# Fitting a nanobody around a tyrosine loop

A tyrosine on a loop of a Halalkalicoccus universal stress protein meets both the framework and the binding loops of a 117-residue nanobody. All structures here are computed, and every verdict on binding comes from a prediction, not an experiment.

Target: MSKRILVPMTYSEESEKALAHALSNFPDAEITVIHVINPHVHYGTEGYVGYEQILEEEQRNAEELFETATHIAEEHDVTISTEQLTGHTPRRIVEYAEEHEFDQLVLGSRGRSGIPRLLLGSVAEAVTRRSPIPVTIVR

Starting nanobody: QVQLVESGGGLVQPGGSLRLSCAASRSIGGILVMGWYRQAPGKERESVASHTSSGGTYYADSVKGRFTISRDNAKNTVYLQMNSLKPEDTAVYYCTTLESFDRPPSWGQGTQVTVSS

Folding the sequences together gives this model.
Amino acid sequence: MSKRILVPMTYSEESEKALAHALSNFPDAEITVIHVINPHVHYGTEGYVGYEQILEEEQRNAEELFETATHIAEEHDVTISTEQLTGHTPRRIVEYAEEHEFDQLVLGSRGRSGIPRLLLGSVAEAVTRRSPIPVTIVR
Amino acid sequence: QVQLVESGGGLVQPGGSLRLSCAASRSIGGILVMGWYRQAPGKERESVASHTSSGGTYYADSVKGRFTISRDNAKNTVYLQMNSLKPEDTAVYYCTTLESFDRPPSWGQGTQVTVSS
């Protein structure tokens, strides 16, 4: 049976490196890319005029992210699956991995700018701490 | 992370116009939302205008038709053109950016707009 690998991605170079790593090192694996949109507003995003439209634009941006991921996979002669999810990012990643019986998670070390380069991003740290399956962090 | 500096505020008579500028410390071309909030004395801060990376613009009902938000990516600057100003527009105006839903917004220090005879 093929190994099943989950690659959570964001709009970052680190996410793309994580996907490329999985494609290169596990060429026979079933690879699924996910992107989690967190609509909850502990950062104040619901306060913006046009919030619903802004969220819809972010959902469309995820489709472009998946097109990029698919292009990367095609360069490795691999067909990948993609899925957009909503929820609390680290929790939803772990839940999705369990629900669909993935064998391994492959993550970038950081998601977006603003977290010190020498530290794990908050998502990578939380997923690693919570995951019941092996996690590979790609730098 | 993004540093924002507002300018262009001041004292203006009712019916007048002002153009606010917000200079960003880095490229704004891919930032999900650039926006303006305002806070009048004794009131909570409120969103006035939003400009998205796809070019969408959205406005509070109180300013529709009078205010226009725009971006100049080459200058890393966001503008708020305010026409037909009213005394109720008196507030400190703050520039804000939201890079993505998984990061807190950045805020400027604010610029005072006073609409008075």

Numbering is sequential along each chain, without an antibody scheme. The tyrosine is target Tyr48, touched by binder Val33, Tyr37, Ser47, Thr96 and Leu98. Each step modifies the current lead, the best design so far.

## R103F

Binder Arg103, in CDR3, lies against target Arg112 and hydrogen-bonds to its backbone. What does R103F do?

Predicted affinity rises, and the mutation is kept. Phe103 still touches target Arg112, and its backbone hydrogen-bonds to target His42. A ring probably suits this arginine better than another positive charge.

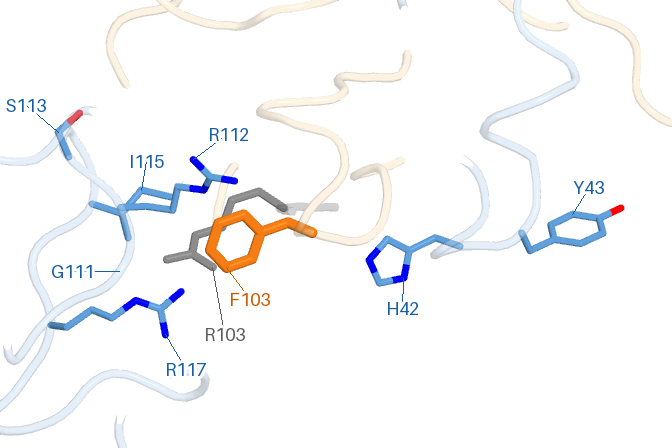
R103F near target His42 and Arg112, with the old side chain gray, the new one orange and target residues blue. Each close-up shows one of several predicted models, with close polar atoms joined by dashes; the description keeps to bonds found in a majority of the models.

## F101Y

Binder Phe101, in CDR3, nestles among target Ile37, Pro39, Thr45, Tyr51, Ile54 and Leu55. How does F101Y fare?

Predicted affinity falls, so phenylalanine stays. The pose shifts, leaving Tyr101 against target Asn38, Leu55 and Glu58. The largely nonpolar pocket seems to disfavor a hydroxyl.

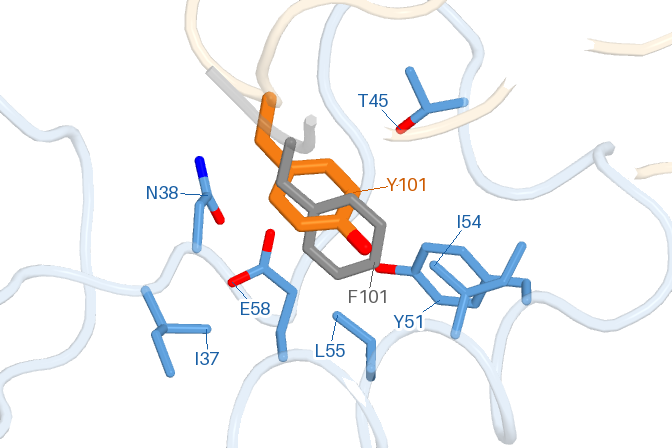
F101Y among target Ile37, Tyr51, Ile54 and Leu55.

## T52I

Binder Thr52, in CDR2, touches and hydrogen-bonds to target Glu57. What follows from T52I?

This becomes the current lead, as predicted affinity rises. Ile52 rests on target Ile54, and binder Phe101 gains a backbone hydrogen bond to target Glu58. Nonpolar contact with the helix apparently outweighs the lost bond.

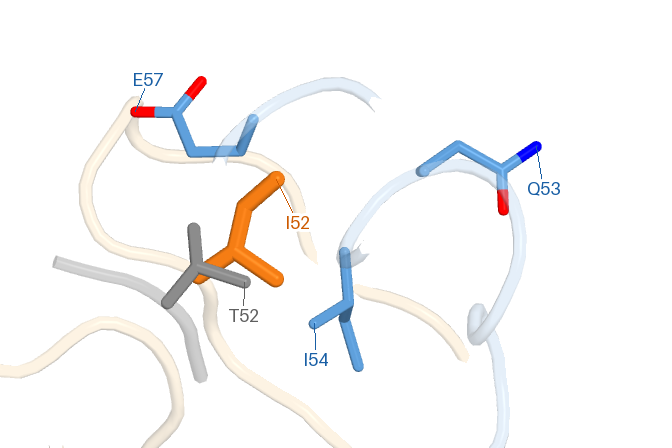
T52I beside target Gln53, Ile54 and Glu57.

## P105V

Binder Pro105, in CDR3, only grazes target His42, Tyr43, Thr45 and Tyr48. Does P105V matter?

Predicted affinity barely moves, and proline remains. Val105 reaches target Gly44 and Tyr48, but these added contacts bring no clear benefit.

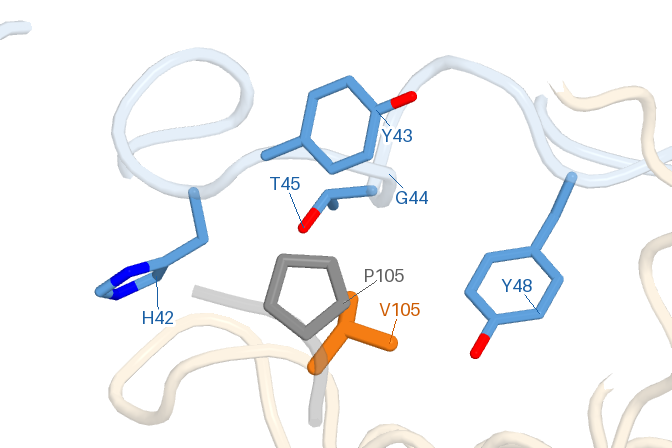
P105V near target Tyr43, Gly44 and Tyr48.

## Y58N

Binder Tyr58, in CDR2, covers target Val49, Gly50 and Gln53. What happens with Y58N?

The current lead stands, with predicted affinity about level. Asn58 still touches target Val49 and Gly50 and hydrogen-bonds to Gln53, which may compensate for the missing ring.

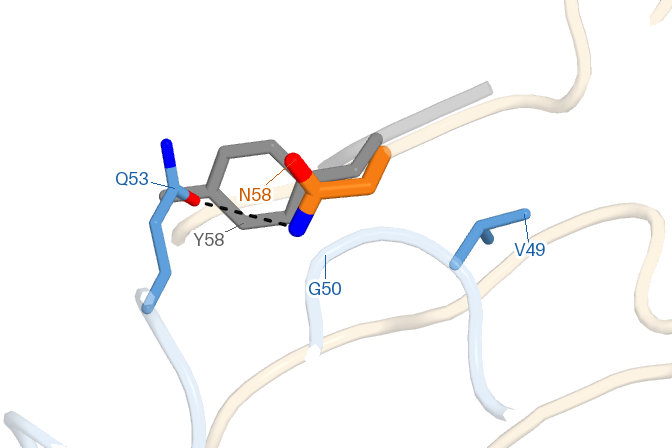
Y58N beside target Val49, Gly50 and Gln53.

## L98R, F101Y, F103Q and P105L

In the binder's CDR3, Leu98 touches target Tyr48, Phe101 fills its pocket, Phe103 meets target Arg112 and Ser113, and Pro105 skims the tyrosine loop. What comes of combining L98R, F101Y, F103Q and P105L?

Predicted affinity falls sharply, and the set is dropped. No reliable pose emerges. Making several nonpolar contacts more polar may be costly, but the individual effects cannot be separated.

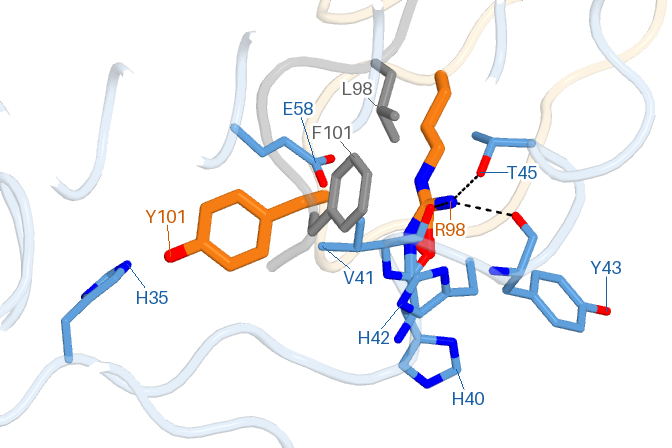
F101Y and L98R near target His42, Tyr43, Thr45 and Glu58.

## S50D

Binder Ser50, in CDR2, touches target Val49 and hydrogen-bonds to its backbone. How does S50D compare?

Serine is retained because predicted affinity falls. Asp50 touches target Tyr48 and Val49 and bonds to the backbone of Val49 and Gly50, while binder Tyr37 and Ser54 lose hydrogen bonds. Burying a charge against this loop probably costs more than it returns.

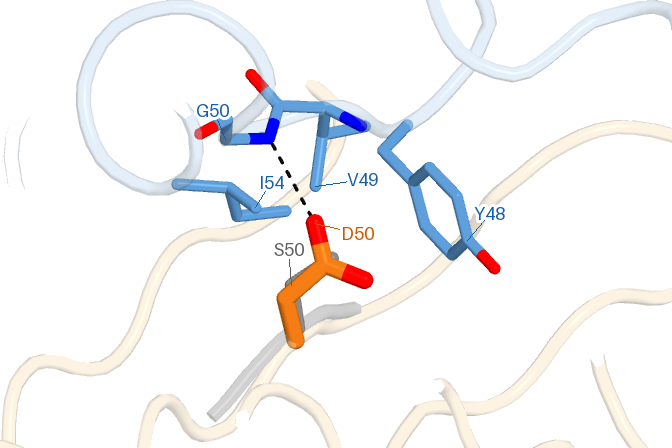
S50D beside target Tyr48, Val49 and Gly50.

## T96R

Binder Thr96, in CDR3, touches and hydrogen-bonds to target Tyr48. What is the effect of T96R?

Predicted affinity falls, leaving the current lead in place. Arg96 keeps both interactions, but binder Tyr37 loses its bonds to the backbone of target Gly44 and Tyr48. The longer side chain may unsettle the loop.

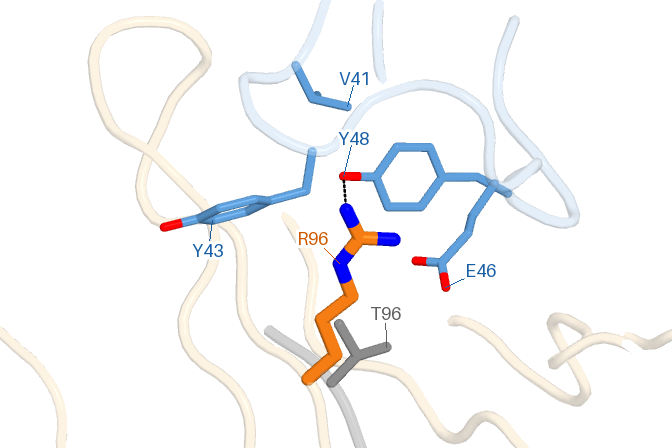
T96R near target Tyr43, Glu46 and Tyr48.

## T97V

Binder Thr97, in CDR3, merely brushes target Tyr48. Does T97V make a difference?

Predicted affinity is essentially unchanged, and threonine stays. The similarly shaped valine is just as peripheral, suggesting that the hydroxyl matters little here.

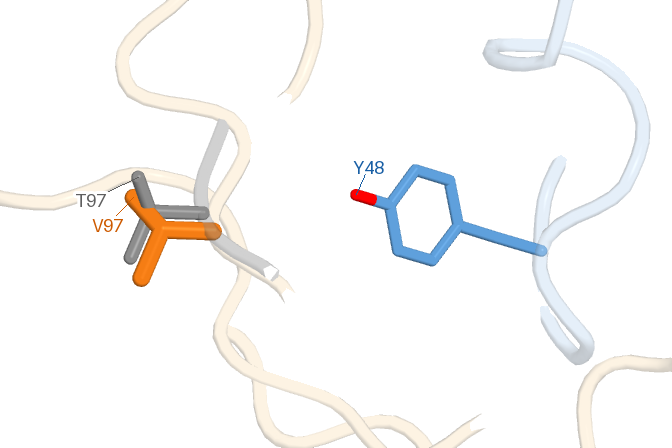
T97V near target Tyr48.

## G30R, S50V, S54T and Y58R

Binder Gly30, in CDR1, has no consistent contact. In CDR2, Ser50 and Tyr58 meet target Val49, and Ser54's backbone bonds to target Glu57. How do G30R, S50V, S54T and Y58R fare together?

A steep fall in predicted affinity rules the set out. The binder finds no dependable placement, so contacts cannot show which mutation is responsible.

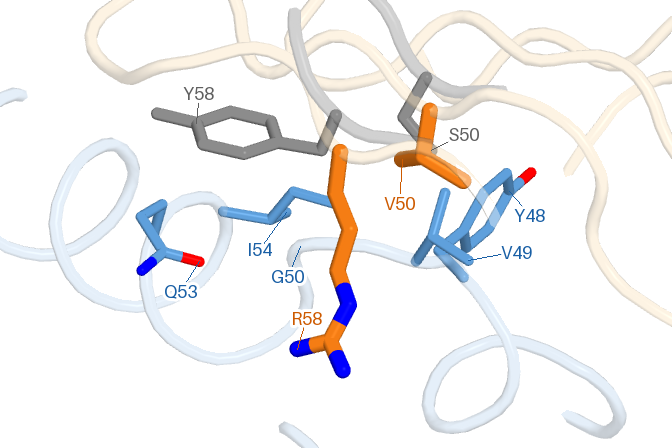
Y58R and S50V near target Tyr48, Val49 and Gln53, with the variant laid onto the earlier design's pose.

## I52F

Binder Ile52 leans on target Ile54 in the helix. What does I52F bring?

Predicted affinity falls a long way, and isoleucine stays. The pose becomes uncertain. Since isoleucine improved on threonine, the likely difficulty is the ring's size or shape, not its nonpolar character.

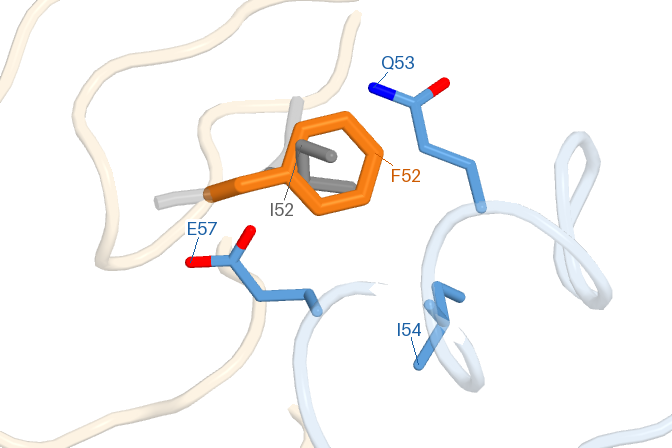
I52F beside target Gln53, Ile54 and Glu57.

## S54Y

Binder Ser54, in CDR2, hydrogen-bonds through its backbone to target Glu57. What results from S54Y?

The mutation is set aside as predicted affinity falls. Tyr54 reaches target Tyr11 and Glu57 and bonds to Glu58, but the pose shifts and binder Leu32 loses both glutamates. Accommodating the ring seems to sacrifice the existing fit.

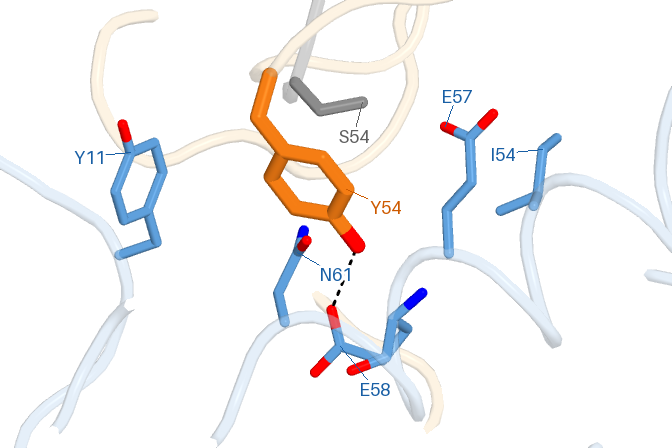
S54Y near target Tyr11, Glu57 and Glu58, with the old binder laid onto the new pose.

## L32I, D102E, F103S and P105L

Binder Leu32, in CDR1, contacts target Ile54, Glu57 and Glu58. In CDR3, Phe103 meets target Arg112 and Ser113, while Asp102 and Pro105 make only glancing contacts. Where do L32I, D102E, F103S and P105L lead?

Predicted affinity falls, and none is kept. Ile32 retains only target Glu58, Glu102 remains marginal, and Ser103 has no lasting contact. Leu105 gains target Tyr43, Gly44 and Tyr48, but binder Thr96 and Leu98 no longer lie against Tyr48. These scattered losses plausibly add up.

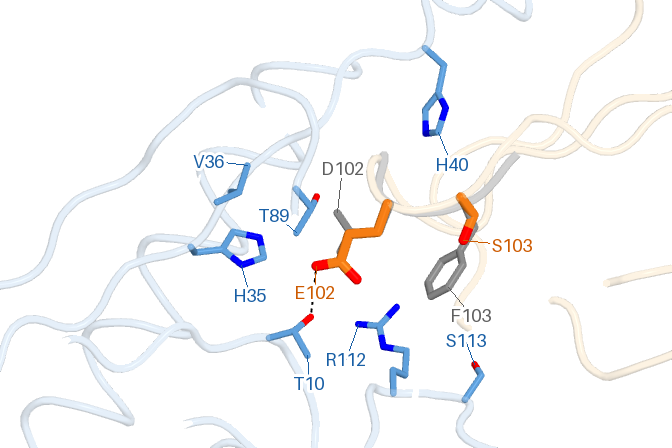
D102E and F103S near target Thr10, His35, Arg112 and Ser113.

## G29F, G30R, L32I and P105L

Binder Gly29 and Gly30, in CDR1, lack regular contacts, Leu32 rests on the target helix, and Pro105 grazes the tyrosine loop. What about G29F, G30R, L32I and P105L together?

The current lead is unchanged, for predicted affinity falls heavily. No trustworthy pose results. Replacing flexible glycines might distort CDR1, though no mutation can be singled out.

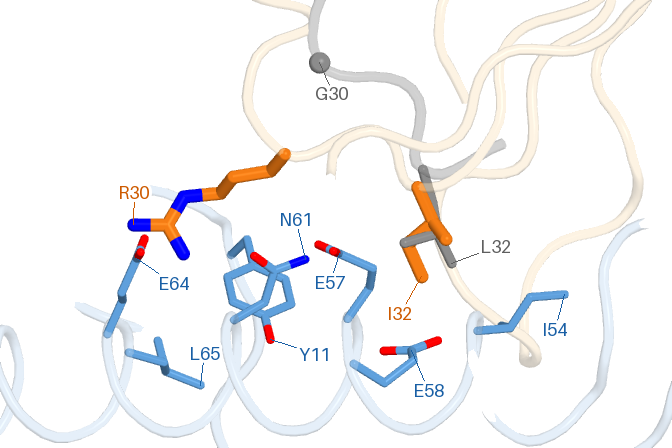
L32I and G30R near target Ile54, Glu57, Glu58 and Asn61.

## P105W

Binder Pro105 still sits lightly against target His42, Tyr43, Thr45 and Tyr48. How does P105W turn out?

Predicted affinity falls markedly, so proline remains. Trp105 reaches target Tyr48, but binder Val33 loses that residue and binder Tyr37 loses its bond to the Tyr48 backbone. Valine was tolerated, so tryptophan's bulk probably crowds the loop.

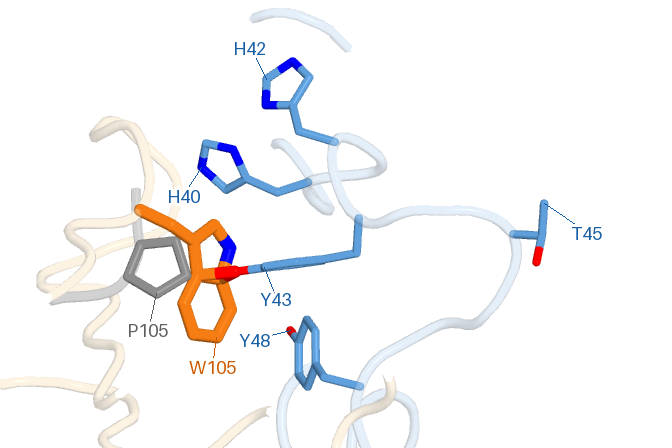
P105W near target His42, Tyr43 and Tyr48.

## F101Y alongside Ile52

With Ile52 present, binder Phe101 occupies its pocket and also touches target Asn38 and Glu58. What does F101Y do in this setting?

This time the fall in predicted affinity is large, and phenylalanine again stays. No convincing pose is found, consistent with a pocket unsuited to the hydroxyl.

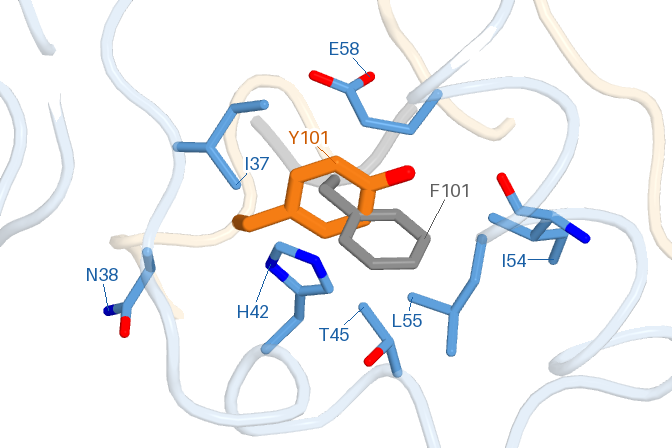
F101Y among target Ile37, Ile54, Leu55 and Glu58.

## S50V, G56K, Y58N and P105V

In the binder's CDR2, Ser50 bonds to the backbone of target Val49, Gly56 has no stable contact, and Tyr58 covers target Val49, Gly50 and Gln53. Binder Pro105 skims the tyrosine loop. What do S50V, G56K, Y58N and P105V do together?

Predicted affinity rises, and all four carry forward. Val50 and Val105 both touch target Tyr48, Asn58 bonds to target Gln53, and Lys56 just brushes that glutamine. Closer nonpolar contact around Tyr48 may help, but credit belongs to the set: Y58N and P105V were each neutral alone, and S50V also appeared in a combination that fared far worse.

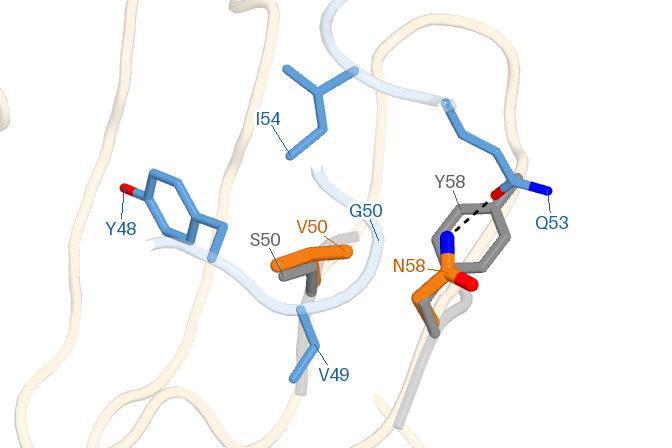
Y58N and S50V beside target Tyr48, Val49, Gly50 and Gln53.

## The resulting nanobody

The best design carries S50V, T52I, G56K, Y58N, R103F and P105V. Its predicted affinity is far above the starting nanobody's, although the modelled interface is only moderately certain.

Final sequence: QVQLVESGGGLVQPGGSLRLSCAASRSIGGILVMGWYRQAPGKERESVAVHISSGKTNYADSVKGRFTISRDNAKNTVYLQMNSLKPEDTAVYYCTTLESFDFPVSWGQGTQVTVSS

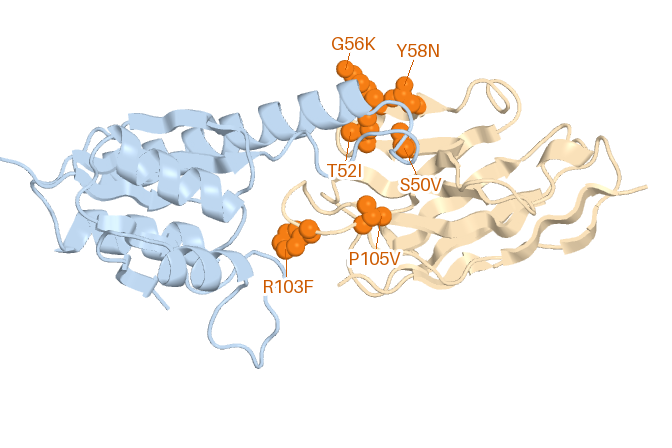
The final complex, with the target pale blue, the binder pale orange and side chains that differ from the start as orange spheres.

## What this target wants

The predictions favor a snug, uncharged setting for target Tyr48 and Val49. Binder Val33, Val50, Leu98 and Val105 supply nonpolar contact, while binder Tyr37, Ser47 and Thr96 supply hydrogen bonds. Asparagine serves as well as tyrosine at binder position 58.

On the helix, they favor binder Ile52 against target Ile54, with binder Leu32 nearby. Phenylalanine suits binder position 101, in the pocket lined by target Ile37, Tyr51, Ile54 and Leu55, and position 103, beside target Arg112.

They disfavor a hydroxyl on the binder's ring at 101, aspartate at 50, arginine at 96, and the bulky aromatics tried at 52, 54 and 105. New contacts tend to help predicted affinity only when the surrounding fit survives.